# Reshaping a nanobody against a DUF1993 protein

The nanobody covers a partly hydrophobic helix face and a neighboring loop on its target, a DUF1993 domain-containing protein from Pseudomonadota.

Target sequence: MFPLIRQVQVAADFAKSVSARLVGIEVPVYEDNEQTFADLQARISKTLLFIESLAPKQFEGSGTREIVLRPGTPKEKKLLGHNYLTNYGLPQFFFHVTTAYAILRPNGLGVGKGDFMGTF

Starting nanobody: QVQLVQSGGGLVQAGGSLRLSCAASVRDADILIMGWYRQAPGKQRELVADINNKGRTVYADSGKGRFTISRDNAKNTVYLQMNRLKPEDTAVYYCHATISSPRLSEAWGQGTQVTVSS

This is the structural model for those sequences.
């Protein structure tokens, strides 16, 4: 199992890459050099800046856009955007978010299912 | 290519204020994020503040509460208001932009010296 730092890095990267691919632009690259909680918070903030900068209109037609993963390699995979989002991108994101919660709870943090789900 | 042209900067006494400006020359580009970085002699370039096209901001701890980033999307211009300047704020300040059109790219301004005397 990856350490907590890696879970947060990978979760943020899926949020970033899913958003970029669905709008049809290159995925920005962020180096994996965090060492502190403050470094991880900065990565999350930078990721939110990028995702929020994308206009909702740019996502129109994304459901039928061809997403190519690992192009030109033996592990290349082509998905339509709706399958990419629902069967790959969101599941990967939530897997790593949930794993981060699983690491944090036994270490005495008062986080639970309600914190994961937010306000509804 | 997007070019970033900076203005402002100079010498100021500690406790003083400066305002930096940076205008982008734009040709069919969506500028997603604009911001300011700084580099003191012998140090790595570090973030000062970022602002996206929706007005969300991020500030480095070093200038938090003293610096304010703002952006005029119609003019593709970003500003940094620096108040209560300290000698440790002395550095070359660089404007930065992330552009999504025609492709994802970065642009950097030429740099401007800010010197804060005690």
């Amino acid at each position: 199992m990856f350490p907590l730092i890696r879970q947060v890095q990978v979760a943020a990267d899926f949020a970033k890459s899913v958003s970029a691919r669905l709008v049809g632009i290159e995925v920005p690259v962020y180096e994996d050099n965090e060492q502190t909680f403050a470094d991880l918070q900065a990565r999350i903030s930078k990721t939110l800046l990028f995702i929020e900068s994308l206009a909702p209109k740019q996502f129109e037609g994304s459901g039928t856009r061809e997403i190519v993963l690992r192009p030109g390699t033996p592990k290349e995979k082509k998905l339509l955007g709706h399958n990419y989002l629902t069967n790959y991108g969101l599941p990967q994101f939530f897997f790593h978010v949930t794993t981060a919660y699983a690491i944090l709870r036994p270490n005495g943090l008062g986080v639970g299912k309600g914190d994961f789900m937010g306000t509804f | 290519q997007v070019q970033l042209v900076q203005s402002g900067g100079g010498l100021v006494q500690a406790g003083g204020s400066l305002r930096l400006s940076c205008a982008a020359s734009v040709r069919d580009a969506d500028i997603l994020i604009m911001g300011w970085y700084r580099q003191a002699p012998g140090k790595q370039r570090e973030l000062v503040a970022d602002i996206n096209n929706k007005g969300r901001t991020v500030y480095a701890d070093s200038g938090k509460g003293r610096f304010t980033i703002s952006r005029d999307n119609a003019k593709n211009t970003v500003y940094l208001q620096m108040n209560r300047l300290k000698p440790e704020d002395t550095a070359v300040y660089y404007c930065h932009a992330t552009i999504s059109s025609p492709r994802l790219s970065e642009a950097w301004g030429q740099g401007t010296q800010v010197t804060v005397s005690s």

Initially, the binder's CDR1 and CDR2 loops gather around target Leu49, Phe50, Glu52 and Ser53 on the helix, while CDR3 reaches target Glu26 and Pro28 in the loop. Numbering is sequential along each chain, not by antibody convention.

Every structure and effect on binding here is a computed, presumably reasonable guess, not a measurement. Each mutant makes replacements in the baseline, the best binder so far.

## Leu32Ser + Asn53His + Leu104Lys

Problem: What happens when two leucines turn polar and an asparagine becomes histidine?

Solution: The mutant scores far below the baseline and has no reliable placement. Binder Leu32 originally rests on target Phe50 and Ser53, and binder Leu104 on target Glu26 and Pro28. Lysine might attract that glutamate, but lost hydrophobic packing may matter more.

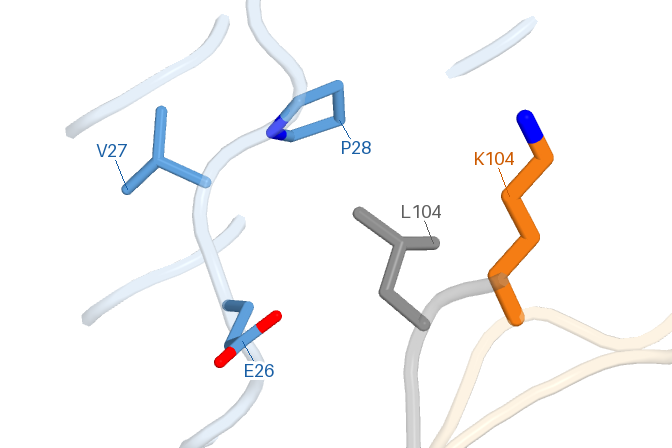
Leu104Lys beside target Glu26, Val27 and Pro28, with the old side chain gray, the new one orange and the target blue. Only one of the repeated predictions is pictured each time, with dashes for its possible hydrogen bonds; the discussion ignores those that don't recur across predictions.

## Leu32Ile + Asn53Arg + Leu104Trp

Problem: How does a leucine isomer fare alongside two larger side chains?

Solution: The combination is expected to hurt badly. Binder Asn53 normally hydrogen-bonds to the backbone of target Ser53, a short reach that arginine may overshoot. Tryptophan could also crowd the target loop, though the new arrangement is uncertain.

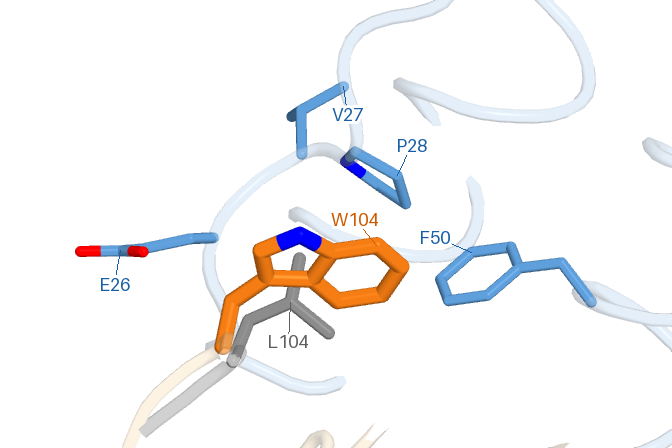
Leu104Trp, overlaid on the baseline pose, near target Glu26, Pro28 and Phe50.

## Leu32Gln + Ile33Thr + Ser100Pro

Problem: What comes of a more polar CDR1 and a proline in CDR3?

Solution: This mutant scores far lower, with no dependable pose. Binder Leu32 and Ile33 cover target Phe50 in the baseline, and polar groups probably suit that ring less well. Binder Ser100 only grazes target Ile25, but proline could reshape CDR3.

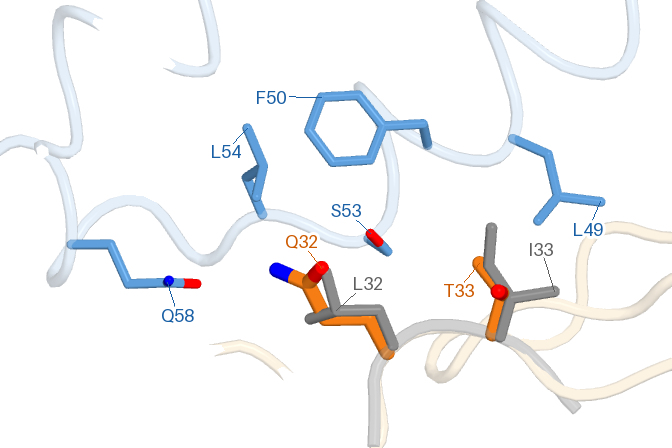
Leu32Gln + Ile33Thr near target Leu49, Phe50 and Ser53.

## Leu32Tyr + Asp50Leu + Arg56Phe

Problem: Does the target helix favor aromatic rings and fewer charges?

Solution: These replacements are expected to hurt greatly, and their contacts are unresolved. Binder Asp50 and Arg56 both lie against target Leu49, which could suit hydrophobic substitutes. However, phenylalanine cannot keep arginine's salt bridge to target Glu52, and the rings may fit poorly.

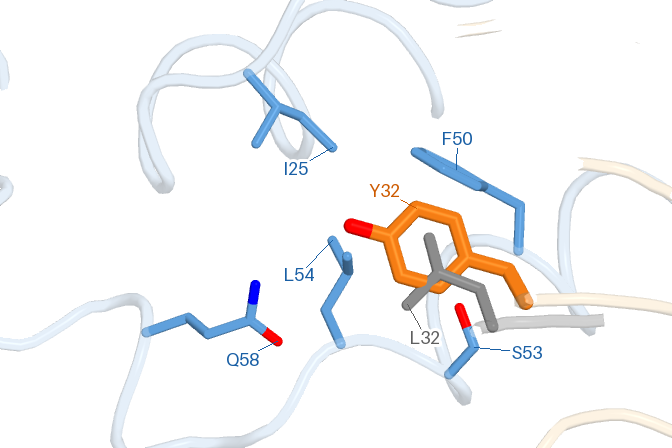
Leu32Tyr among target Ile25, Phe50, Ser53 and Leu54.

## Ile33Val + Glu106Gln

Problem: What follows from trimming a CDR1 side chain and neutralizing one in CDR3?

Solution: The pair scores below the baseline. Binder Val33 still meets target Leu49 but loses isoleucine's contact with target Phe50. Binder Gln106 hydrogen-bonds to the backbone of target Val29, where glutamate has no steady partner, and binder Tyr37 gains a hydrogen bond to target Lys46. The lost packing may outweigh these gains.

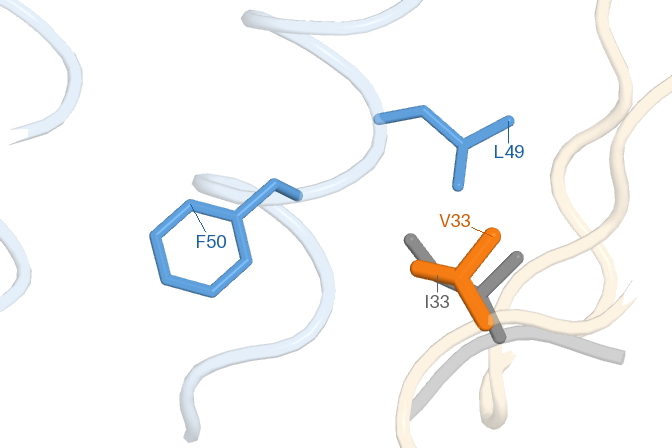
Ile33Val beside target Leu49 and Phe50.

## Leu32Ile + Leu104Ile

Problem: Can isoleucine stand in for both leucines?

Solution: The mutant scores far below the baseline and cannot be placed with confidence. Size and hydrophobicity hardly change, so shape is the likely cause. Branching nearer the backbone may disturb the fit against target Phe50, target Pro28 or both.

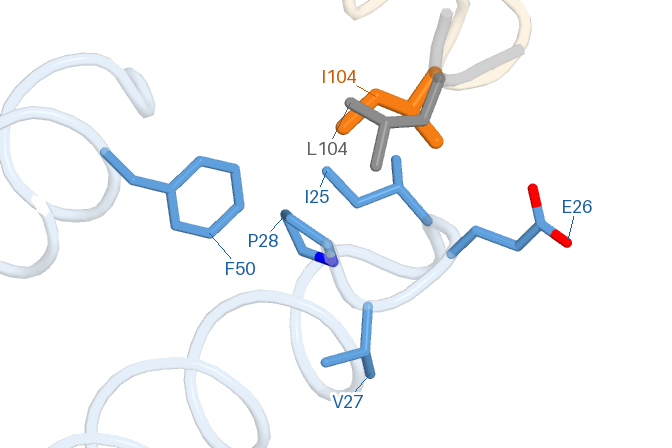
Leu104Ile near target Glu26, Pro28 and Phe50.

## Leu32Lys + Arg56Trp + Leu104Met

Problem: What if a positive charge moves from CDR2 to CDR1 while CDR3 gains methionine?

Solution: This is expected to hurt severely. No trustworthy pose emerges, but the baseline geometry would put lysine's charge near hydrophobic target Phe50 and remove the salt bridge to target Glu52. Methionine's effect cannot be separated out.

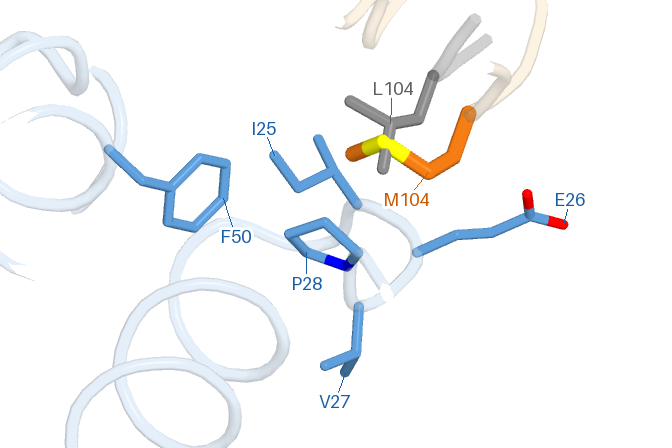
Leu104Met beside target Ile25, Glu26 and Pro28.

## Leu32Val + Ile33Pro + Arg56Val

Problem: How do three smaller residues fare opposite the helix?

Solution: They score far below the baseline, leaving the binding geometry unclear. The original side chains together cover target Leu48, Leu49 and Phe50. Shorter ones may cover less, and proline may also distort CDR1.

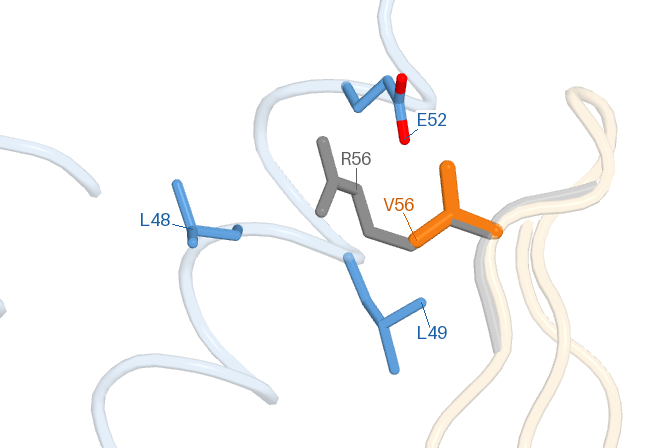
Arg56Val, overlaid on the baseline pose, near target Leu48, Leu49 and Glu52.

## Ile33Leu + Asn52Pro + Ser100Tyr

Problem: What does this set, one replacement in each CDR, do?

Solution: It is expected to hurt considerably. Binder Asn52 normally hydrogen-bonds to target Glu52 and the backbone of target Leu49. Proline has no donor for such bonds, which may help explain why the mutant finds no convincing pose.

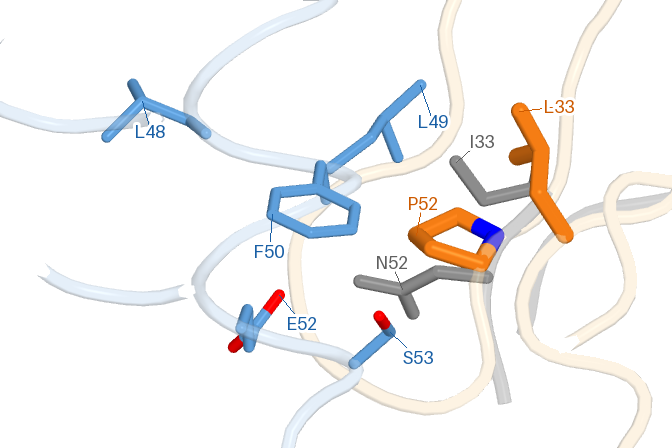
Asn52Pro + Ile33Leu, overlaid on the baseline pose, near target Leu49, Phe50 and Glu52.

## Asn52Leu + Leu104Ser

Problem: What if CDR2 gains a leucine and CDR3 gives one up?

Solution: The result scores far lower, with its placement in doubt. Leucine is close to asparagine in size, but its side chain cannot hydrogen-bond to the backbone of target Leu49. Serine, meanwhile, offers target Pro28 little surface, apparently without compensation.

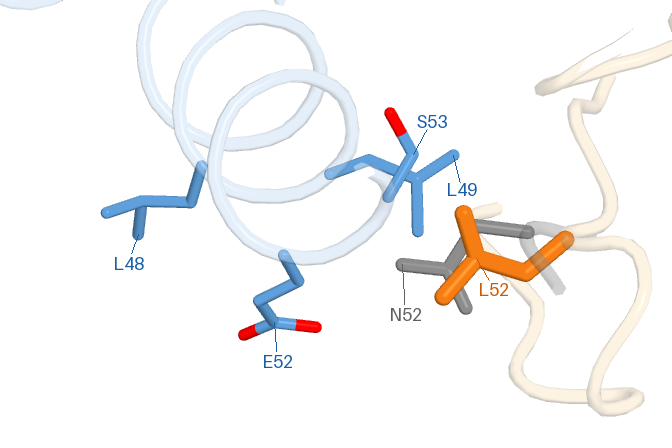
Asn52Leu beside target Leu49, Glu52 and Ser53.

## Leu32Ser + Ile33Phe + Asn53Tyr

Problem: How does a small serine combine with two new rings?

Solution: Together they are expected to hurt sharply. Phenylalanine may be too bulky where binder Ile33 meets target Leu49 and Phe50, and tyrosine is unlikely to reproduce asparagine's bond to the backbone of target Ser53. The pose is too uncertain to check either idea.

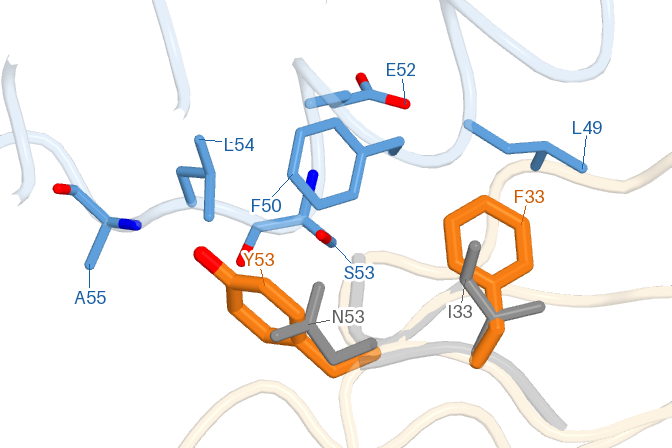
Ile33Phe + Asn53Tyr, overlaid on the baseline pose, near target Leu49, Phe50 and Ser53.

## Asn53Arg + Val58Pro

Problem: What do arginine and proline bring to CDR2?

Solution: The mutant scores far below the baseline, which is still the starting nanobody. Binder Val58 normally leans on target Ser45 and Leu49, and proline could disrupt its strand. Arginine removes the amide facing target Ser53. Neither new residue can be reliably located.

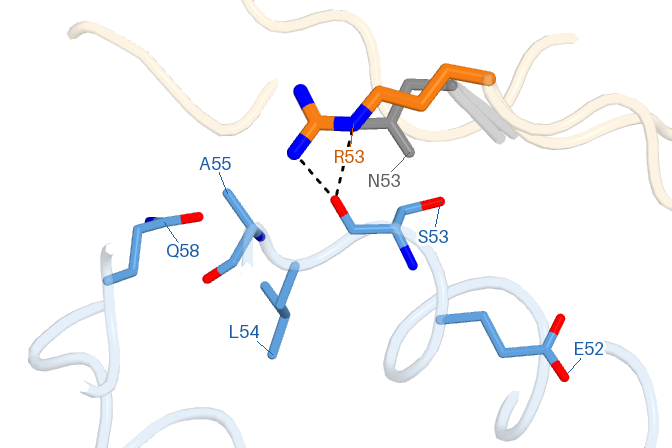
Asn53Arg near target Glu52, Ser53 and Gln58.

## Arg56Glu + Leu104Gly

Problem: What results from reversing a charge and removing a side chain?

Solution: This mutant scores far above the baseline and replaces it. Binder Gly104 trades leucine's packing for a hydrogen bond from its backbone to target Glu26, perhaps because glycine lets CDR3 bend closer. Target Lys46 gains a hydrogen bond with binder Tyr37 and a salt bridge with binder Asp50, while binder Leu32 reaches target Leu54.

Binder Glu56 gives up arginine's packing and salt bridge, leaving a like charge near target Glu52. Those local contacts do not explain the gain, and neither replacement can be credited alone.

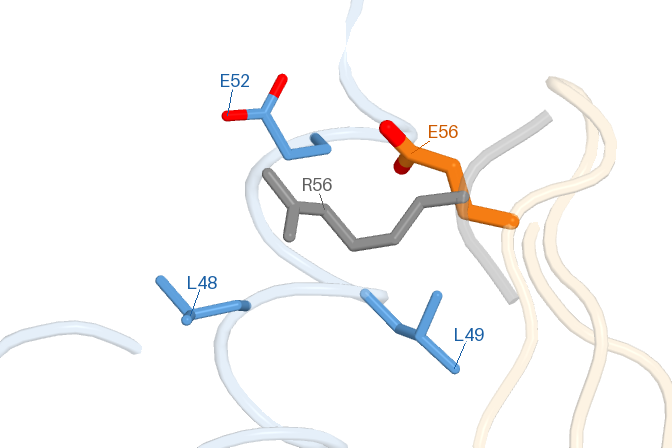
Arg56Glu beside target Leu48, Leu49 and Glu52.

## Ile33Val + Thr98Ile + Glu106Gln

Problem: How does the earlier valine and glutamine pair fare on this baseline, joined by a CDR3 isoleucine?

Solution: The trio is expected to help and is carried forward. Binder Val33 now retains both target Leu49 and Phe50. Binder Ile98, like threonine before it, touches target Pro28 and Phe50, but is plausibly a better match for those nonpolar rings. Previously unengaged, binder position 106 now rests on target Pro28 and hydrogen-bonds to the backbone of target Val29.

In the binder's framework, Gln44 and Arg45 engage target Asn33, and the arginine forms a salt bridge with target Glu31. Binder Asp50 loses its salt bridge, and binder Leu32 and Lys54 stop packing against target Phe50 and Glu52, respectively. The pair's changed fortunes could reflect Thr98Ile, the different baseline or both.

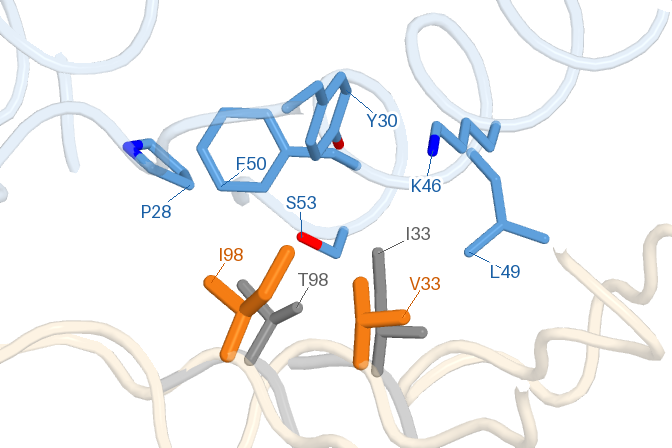
Ile33Val + Thr98Ile near target Pro28, Leu49 and Phe50.

## Asp50Phe + Val58Leu + Gln106Met

Problem: What does extra hydrophobic surface do here?

Solution: It scores far below the baseline despite several new packing contacts. Binder position 50 shifts from target Leu49 to target Lys46, which binder Leu58 also reaches. Binder Met106 touches target Pro28 and Val29 but forfeits glutamine's hydrogen bond, and binder Gln44 leaves target Asn33. Losing that bond and surrounding a lysine with nonpolar groups are plausible costs.

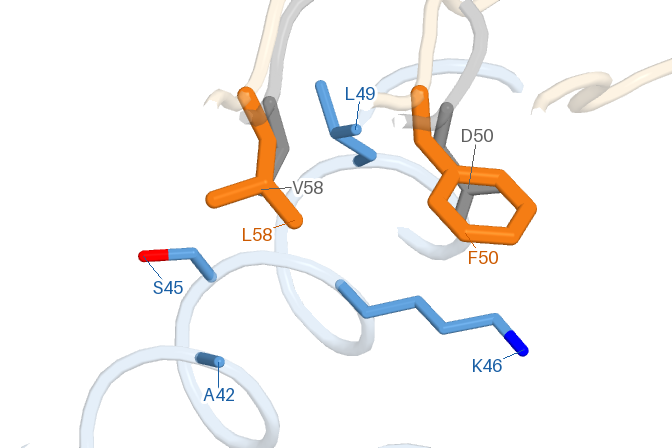
Val58Leu + Asp50Phe beside target Ser45, Lys46 and Leu49.

## Leu32Thr + Gln106Tyr

Problem: What happens with threonine in CDR1 and tyrosine in CDR3?

Solution: The pair is expected to hurt greatly, and no clear pose remains. Threonine may fall short of target Leu54, which binder Leu32 touches. Tyrosine probably cannot mimic glutamine's bond to the backbone of target Val29.

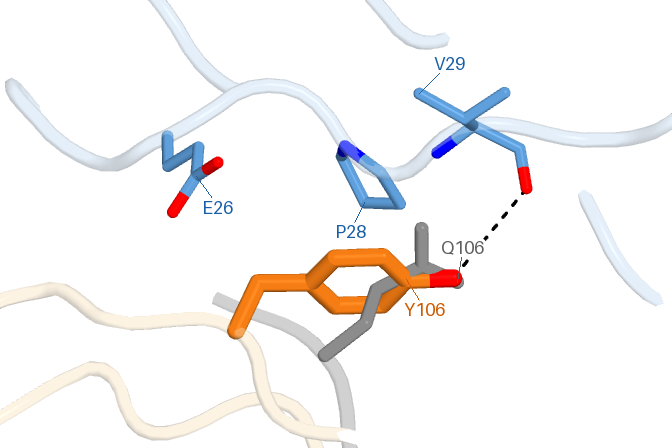
Gln106Tyr near target Glu26, Pro28 and Val29.

## Asn52Glu + Asn53Asp

Problem: Can acids take over from the neighboring CDR2 amides?

Solution: They score far below the baseline, without a credible placement. The asparagines hydrogen-bond to the backbone of target Leu49 and Ser53, probably as donors. Carboxylates cannot donate, and they add negative charge near target Glu52.

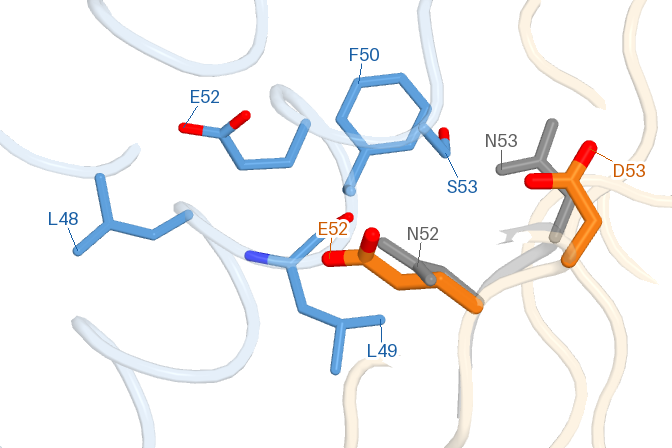
Asn52Glu + Asn53Asp, overlaid on the baseline pose, near target Leu49, Glu52 and Ser53.

## Leu32Val + Glu56Ala + Gly104Ala

Problem: How do small nonpolar residues serve at these three positions?

Solution: They are expected to hurt badly, and their contacts are uncertain. Glu56Ala removes the like charge near target Glu52, but valine may miss target Leu54. Alanine could also restrict the backbone shape that lets binder Gly104 bond to target Glu26.

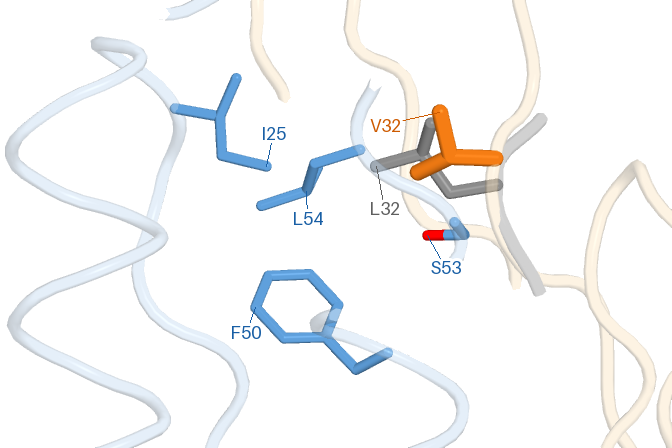
Leu32Val among target Ile25, Phe50, Ser53 and Leu54.

## Ile33Val + Arg56Glu + Thr98Ile + Leu104Gly + Glu106Gln

The best design overall carries these five replacements and scores far above the starting nanobody, with a confidently predicted interface.

Final nanobody: QVQLVQSGGGLVQAGGSLRLSCAASVRDADILVMGWYRQAPGKQRELVADINNKGETVYADSGKGRFTISRDNAKNTVYLQMNRLKPEDTAVYYCHAIISSPRGSQAWGQGTQVTVSS

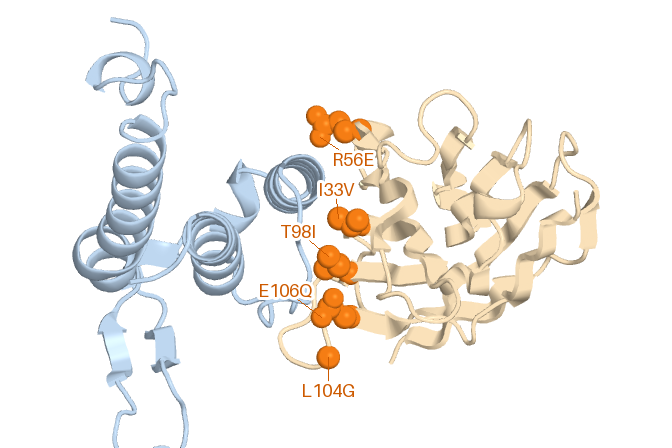
The whole final complex, with the target pale blue, the binder pale orange and side chains that differ from the start as orange spheres.

Against the target helix, the predictions favor aliphatic side chains of modest size: binder Leu32 on target Leu54, binder Val33 on target Leu49 and Phe50, and binder Val58 on target Ser45 and Leu49. Beside them, the short amides of binder Asn52 and Asn53 bond to the helix backbone.

Along the target loop, they favor hydrophobic binder Ile98 against target Pro28 and Phe50, flexible binder Gly104 joining binder Ser101 and Ser105 in bonding to target Glu26, and the amide of binder Gln106 at target Val29. Framework residues Tyr37 and Arg45 of the binder supply polar partners for target Lys46 and Glu31. A salt bridge to target Glu52 appears dispensable.

The predictions disfavor replacing binder Leu32, Asn52 or Asn53, and introducing prolines or aromatic rings at the interface. Because every mutant combines replacements, these cautions describe recurring patterns rather than isolated effects.